# Fitting a nanobody to a Methanothrix DsrH-like protein

This site on a DsrH-like protein from an unclassified Methanothrix mixes aromatic and aliphatic side chains with acidic and basic ones. A nanobody has to cover the greasy groups without stranding nearby charges away from water or a partner.

Target sequence: MEQDRQLHSDAKGPRVDVFLLTKPPFSERARFCMRLISLSENAVLYLAGDGVYMLLEEALEDLPLNRIVACQEDLEARGVQAKDKTVVLVDFYERLVDDAMNEENKLYAF

Starting nanobody: QVQLQESGGGLVQAGGSLRLSCAASGSTSGINPMGWYRQAPGKQREFVAISYGDRTFVAGSVKGRFTISRDNAKNTVYLQMNSLEPEDTAVYYCNVEKELNEYWGQGTQVTVSA

Predicted starting complex, target first:
Amino acid sequence: MEQDRQLHSDAKGPRVDVFLLTKPPFSERARFCMRLISLSENAVLYLAGDGVYMLLEEALEDLPLNRIVACQEDLEARGVQAKDKTVVLVDFYERLVDDAMNEENKLYAF
Amino acid sequence: QVQLQESGGGLVQAGGSLRLSCAASGSTSGINPMGWYRQAPGKQREFVAISYGDRTFVAGSVKGRFTISRDNAKNTVYLQMNSLEPEDTAVYYCNVEKELNEYWGQGTQVTVSA
Repeated sequence: MEQDRQLHSDAKGPRVDVFLLTKPPFSERARFCMRLISLSENAVLYLAGDGVYMLLEEALEDLPLNRIVACQEDLEARGVQAKDKTVVLVDFYERLVDDAMNEENKLYAF
Repeated sequence: QVQLQESGGGLVQAGGSLRLSCAASGSTSGINPMGWYRQAPGKQREFVAISYGDRTFVAGSVKGRFTISRDNAKNTVYLQMNSLEPEDTAVYYCNVEKELNEYWGQGTQVTVSA
């Protein structure tokens, strides 16, 4: 299994906090997830299930992240269109597992 | 420790309206998000609407037709369903959250005939 990550050229560690959110906007789990993301130095947000509704403008003012990944199947089922900055994946869970299996990463599921 | 009592379901013709209610009782201090989910035969349970404080959010499939509201004094959440379609036929479940625990009602049947 080849890692696609570039080896380090800066002083900061490469660790990524991986957040999976499946609950709708305003749920306690979604709100808690957003709070934990705000405390992370390097986060990626995976949206599946009802979590894809977080991409709608009425769901929140700003996502606190530059890096958002969404499940294509779940977007289509809910009629949600991803914004330009969101990575939309058919193989969403394969990518999620790859990130979670990296020993330096931490996974938080909501 | 939280009990939920749903009411208001039934049979209605397409284009009609229903109002669902869900009253929470028991240890209700700290209940904040209250909402509705539904499950049609052969499908997974899906989100319908949620109320948190003075904010609300409604799933895209029912936006403009369904409205969620709550009465905090009664610990009761309501779902006003207008312009009902046969595709809205499902068991509707009340959901409340307290201290990261979820509580679910037994469900109320809504059937929309063509």

Every structure and outcome here is a computational prediction, with no laboratory measurement behind it. Numbering runs sequentially along each chain, without an antibody scheme. Target residues are marked as such, and all others are the binder's. Each mutant is built on and compared with the current lead, initially the starting nanobody.

## 1. R55L/T56V

In CDR2, R55 rests against target F26, which T56 only grazes. Per the prediction, the pair appears to compromise binding severely. No reliable pose emerges to explain why, and both edits are dropped.

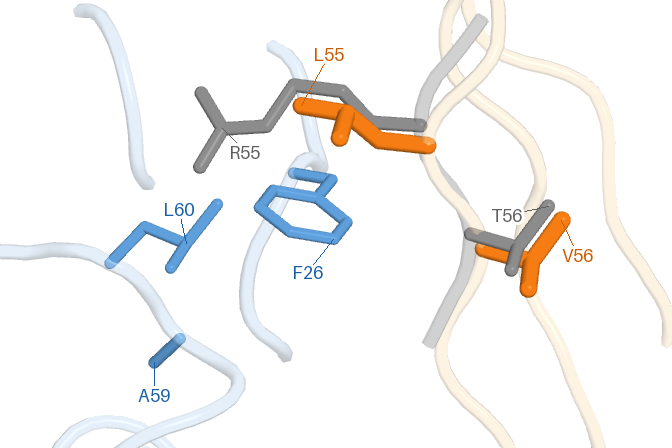
R55L/T56V near target F26, A59 and L60, with old side chains gray, new ones orange and target residues blue. The close-ups each come from a single predicted structure, whose polar contacts are dashed; only those that persist from model to model count as bonds in the text.

## 2. Y52I/F57M/E97Y

In CDR2, Y52 touches target F26 and hydrogen-bonds to target R31, while F57 covers target P25, F26, Y53, L56, E58 and A59. E97 in CDR3 hydrogen-bonds to the backbone of target E28. For predicted binding, the combination is highly detrimental and is discarded. The nanobody cannot be placed reliably, and no single edit can be blamed.

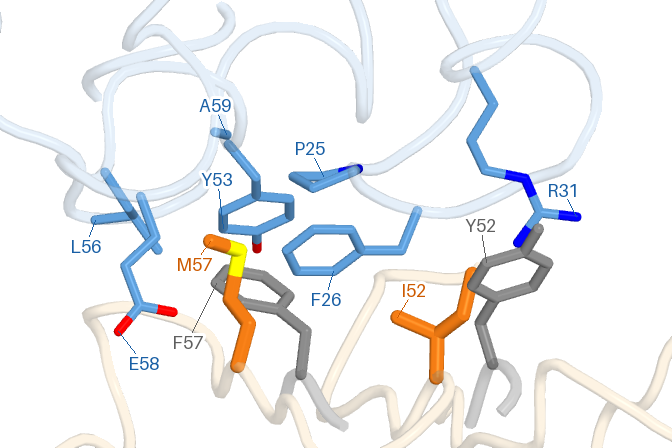
F57M and Y52I among target P25, F26, R31 and Y53.

## 3. R55F

This edit changes only R55, which lies against target F26. As far as modelled binding goes, it is detrimental, so arginine stays. F55 keeps that contact and adds target L60, suggesting that extra greasy contact cannot replace a flexible, positive side chain.

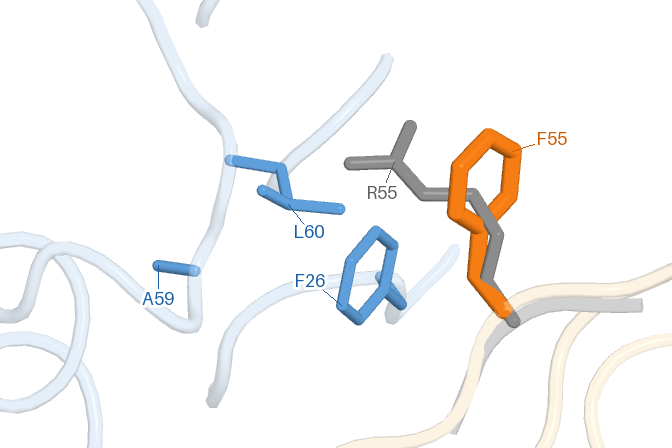
R55F beside target F26, A59 and L60.

## 4. N32D

N32 in CDR1 has no consistent contact with the target. Our model estimates that N32D boosts binding, and this mutant becomes the current lead. D32 has no consistent partner either, so the contacts leave the gain unexplained.

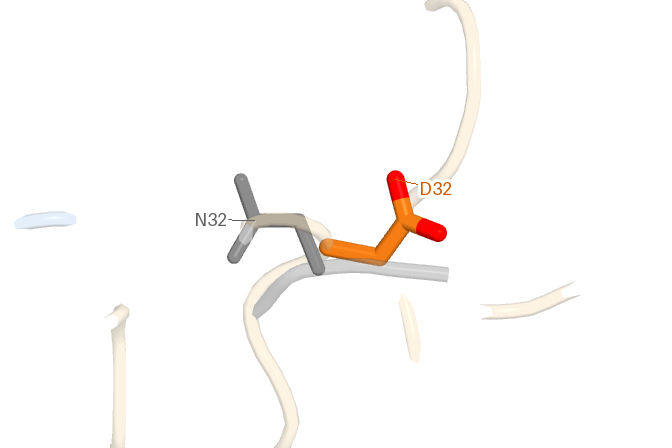
N32D, with no target residue near enough to draw.

## 5. Y52F/L100I/E102R

Y52 meets target F26 and R31. In CDR3, L100 touches target E28 and hydrogen-bonds to it through the backbone, while E102 brushes target K23 and R29. With these edits, affinity is expected to fall sharply, and none is kept. No dependable pose forms, leaving the cause open.

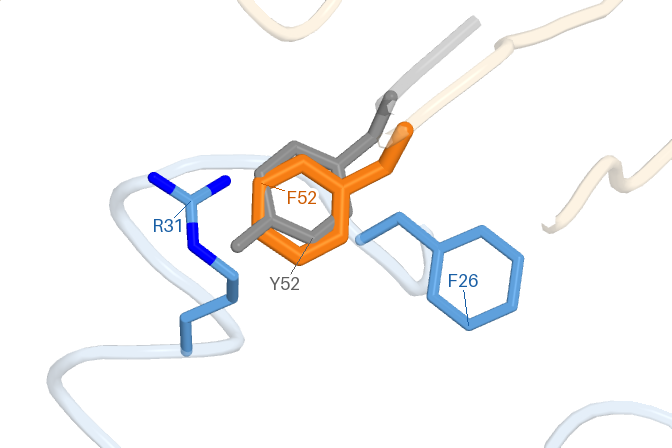
Y52F beside target F26 and R31.

## 6. Y52R/E97D

Y52 hydrogen-bonds to target R31, and E97 lies against target S27 and E28. Per the calculation, the pair appears to compromise binding and is set aside. R52 still touches target F26 but brings a positive charge near target R31, a plausible repulsion. D97 keeps the hydrogen bond to the backbone of target E28, while E99 and L100 lose their bonds to that residue.

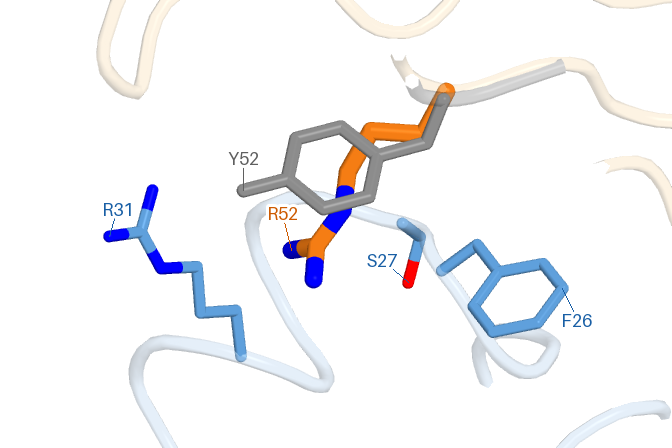
Y52R near target F26, S27 and R31.

## 7. Y52F/F57I/E97D

Y52 contacts target F26 and R31, F57 spans the patch around target P25 and L56, and E97 sits near the like charge of target E28. For predicted binding, this set is beneficial, and it joins N32D in the current lead.

F52 and I57 preserve most of the packing. The shorter D97 keeps its hydrogen bond and forms a salt bridge with target R31. R55 gains contacts with target E58 and E61, although K63 loses its bridge to target E58. Better charge pairing may explain the gain, but the edits cannot be credited separately.

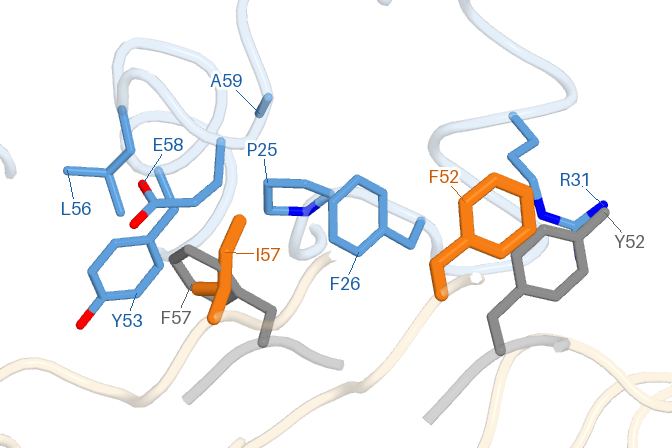
F57I and Y52F among target P25, F26, R31 and L56.

## 8. F52R/L100F/N101R

F52 lies against target F26 and R31, L100 touches target E28, and N101 has no regular partner. As far as computed binding goes, the trio is strongly detrimental and is dropped. R52 bridges to target D62 but sits near the positive target R31, which F100 also reaches. R101 remains unengaged. Repulsion and added bulk may both contribute.

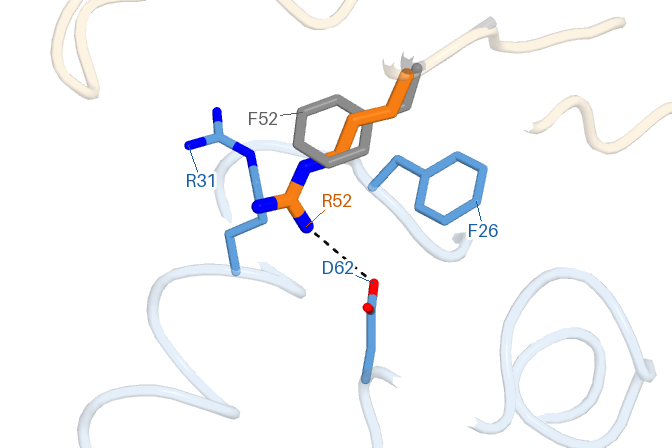
F52R with target F26, R31 and D62.

## 9. P33S/L100F

P33 in CDR1 rests on target F26, and L100 on target E28. Our model estimates that the pair diminishes binding, so the current lead stands. Both new side chains only skim the target, and I57 loses target Y53. Looser packing may outweigh a new salt bridge from D32 to target R31.

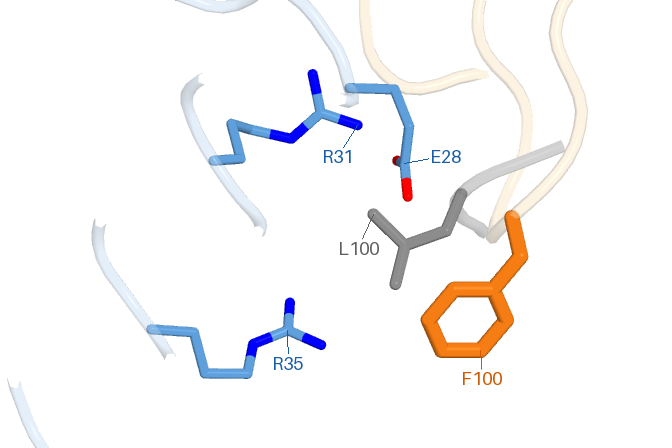
L100F near target E28, R31 and R35.

## 10. F52Y/R55L/D97L

F52 touches target F26 and R31, R55 forms salt bridges with target E61 and D62, and D97 pairs with target R31. With these edits, predicted affinity drops steeply, and they are discarded. There is no trustworthy pose, but leucines cannot form those salt bridges, a likely cost.

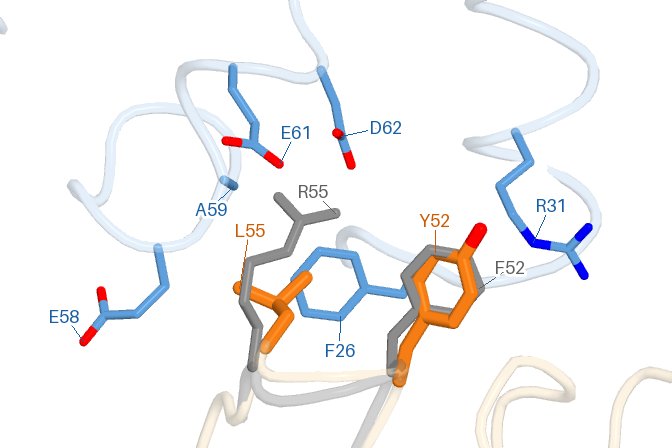
R55L and F52Y overlaid on the earlier pose, near target F26, R31, E61 and D62.

## 11. R55V/L100N

R55 reaches target F26, E58, E61 and D62, while L100 leans on target E28. Per the model, the pair appears to compromise binding badly, and neither edit is kept. No credible placement results. Losing the charge at 55 or the greasy side chain at 100 could be responsible.

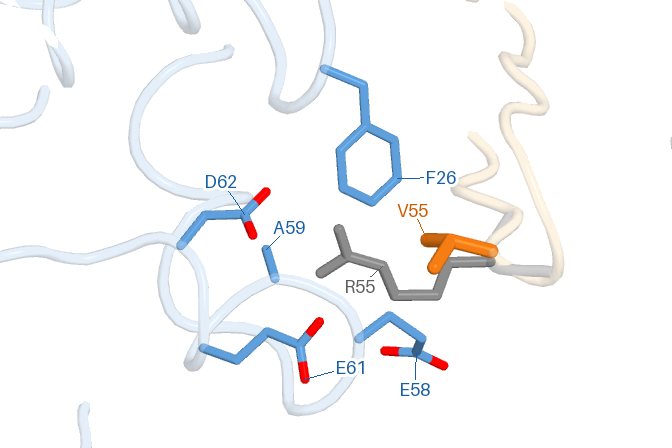
R55V overlaid on the earlier pose, near target F26, E61 and D62.

## 12. L100F

L100, which touches target E28, now changes alone. For modelled binding, the edit is strongly detrimental, so leucine stays. F100 reaches target F32 and makes a backbone hydrogen bond to target E28, but I57 loses target Y53 and L56. The larger ring may gain local contact at the expense of the CDR2 fit.

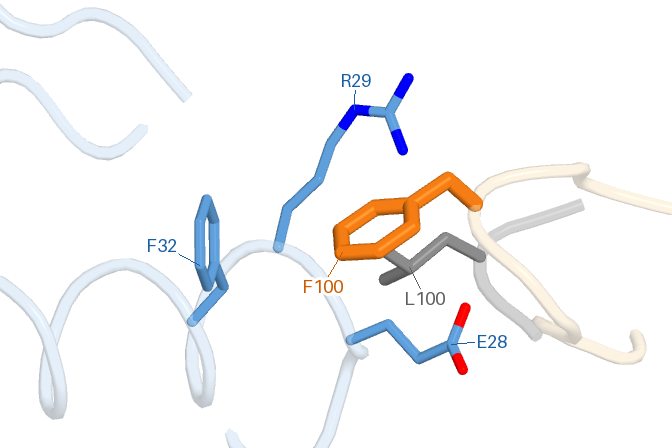
L100F near target E28, R29 and F32, with the old binder overlaid on the new pose.

## 13. P33R/I50V/T56V

P33 and the CDR2 residue I50 both touch target F26, while T56 grazes target E58. As far as predicted binding goes, the set is highly detrimental and is dropped. The new residues keep those contacts, R33 adds target S27, and framework F47 loses target D50. These modest changes do not explain so large a loss.

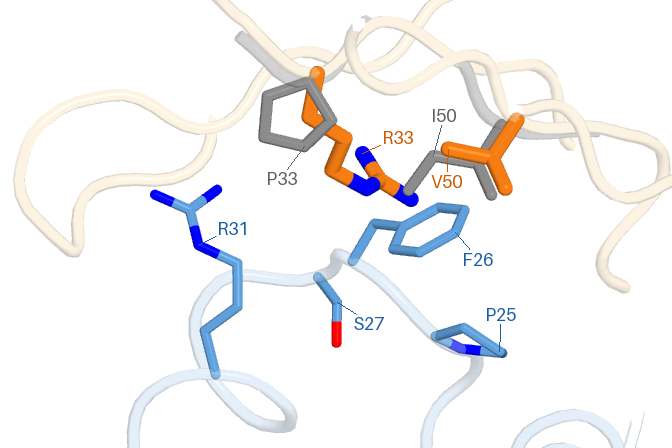
P33R and I50V near target P25, F26, S27 and R31.

## 14. R55K/I57V

R55 bridges to target E61 and D62, and I57 covers target P25, F26, Y53, L56 and E58. Our model estimates that the pair greatly diminishes binding, leaving the current lead unchanged. K55 bridges only to target E61, V57 retains only target P25 and F26, and D97 loses its bridge to target R31. Although conservative, both edits seem to sacrifice useful reach.

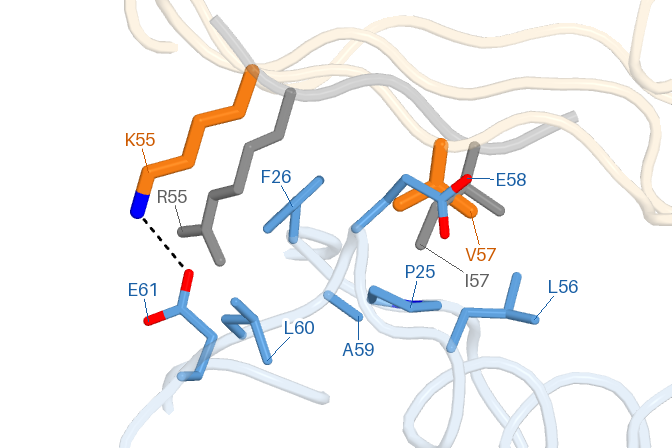
I57V and R55K among target P25, F26, L56 and E61.

## 15. P33S/A59W

P33 sits against target F26, while A59 in CDR2 hardly reaches target Y53. With these edits, affinity is expected to increase, and both enter the current lead.

W59 lies against target Y53, L56 and V80 and hydrogen-bonds to the backbone of target R78, while S33 makes only light contact. The pose shifts, and D32 pairs with target R31 despite approaching the acidic target E28. I57 and G60 lose their contacts with target Y53. Tryptophan's broad ring and hydrogen-bond donor plausibly suit this patch, but its effect is not isolated from that of P33S.

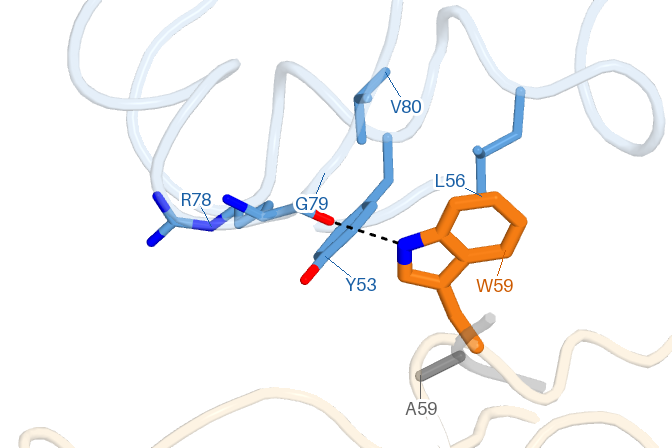
A59W near target Y53, L56, R78 and V80, with the old binder overlaid on the new pose.

## 16. R55Y

R55 still touches target F26 and bridges to target E61 and D62. Per the prediction, R55Y appears to compromise binding severely, so arginine remains. No reliable pose emerges, but a neutral ring presumably cannot satisfy the acidic pair.

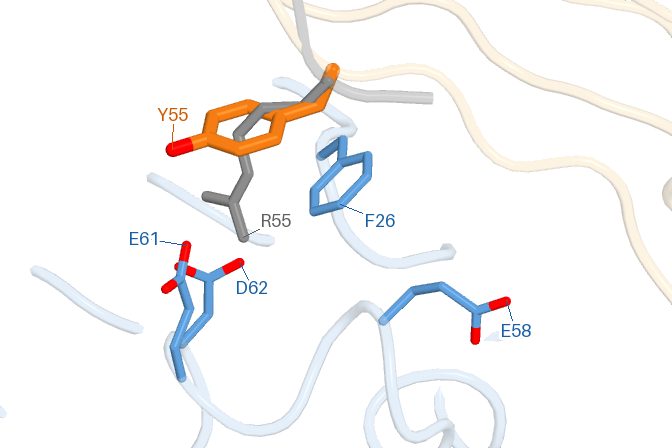
R55Y overlaid on the earlier pose, near target F26, E58, E61 and D62.

## 17. D32S/S33E/I57M

D32 pairs with target R31, S33 skims target F26, S27 and E28, and I57 covers target P25, F26, L56 and E58. For computed binding, the set is strongly detrimental and is discarded. E33 takes over the bridge to target R31 and bonds to the backbone of target E28, which D97 releases. M57 loses target F26. Either the relocated acid or the altered packing may be costly.

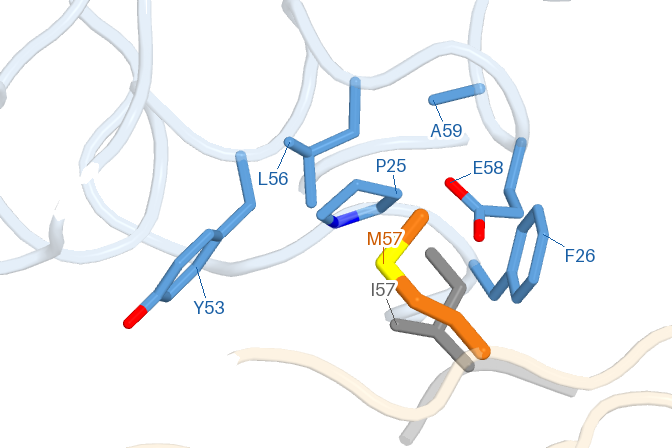
I57M among target P25, F26, L56 and E58.

## What this target wants

The best design carries N32D/P33S/Y52F/F57I/A59W/E97D. It is predicted to bind far better than the start, with a confidently modelled interface.

Final sequence: QVQLQESGGGLVQAGGSLRLSCAASGSTSGIDSMGWYRQAPGKQREFVAISFGDRTIVWGSVKGRFTISRDNAKNTVYLQMNSLEPEDTAVYYCNVDKELNEYWGQGTQVTVSA

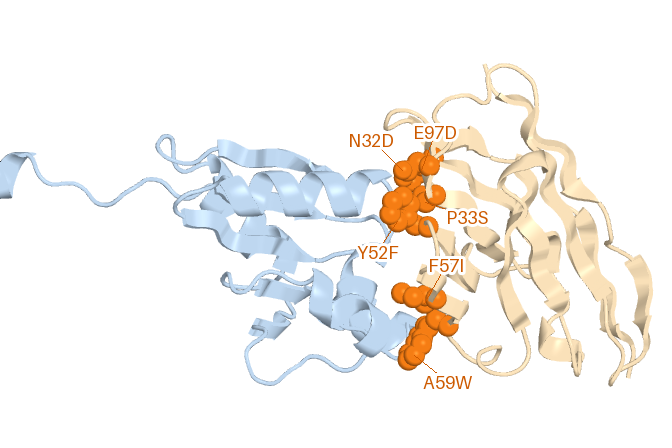
The final complex, with the target pale blue, the binder pale orange and side chains changed from the start as orange spheres.

The predictions favor hydrophobic cover of target F26 by I50, F52 and I57, extended over target Y53 by F47 and W59. That tryptophan is favored together with a small serine at 33.

Around this core, they favor complementary charges: arginine at 55 for target E61 and D62, and an aspartate near target R31, supplied in the final design by D32. K63 and E102 pair with target E58 and K23, respectively. In CDR3, D97, E99 and L100 hold target E28 through hydrogen bonds involving backbone atoms, with leucine preferred at 100.

The clearest things to avoid, each tested alone, are an aromatic residue at 55 and phenylalanine at 100. Combined edits also argue, less directly, against leucine, valine or lysine at 55, arginine at 52, charged residues at 33, valine or methionine at 57, and removing the acid at 97.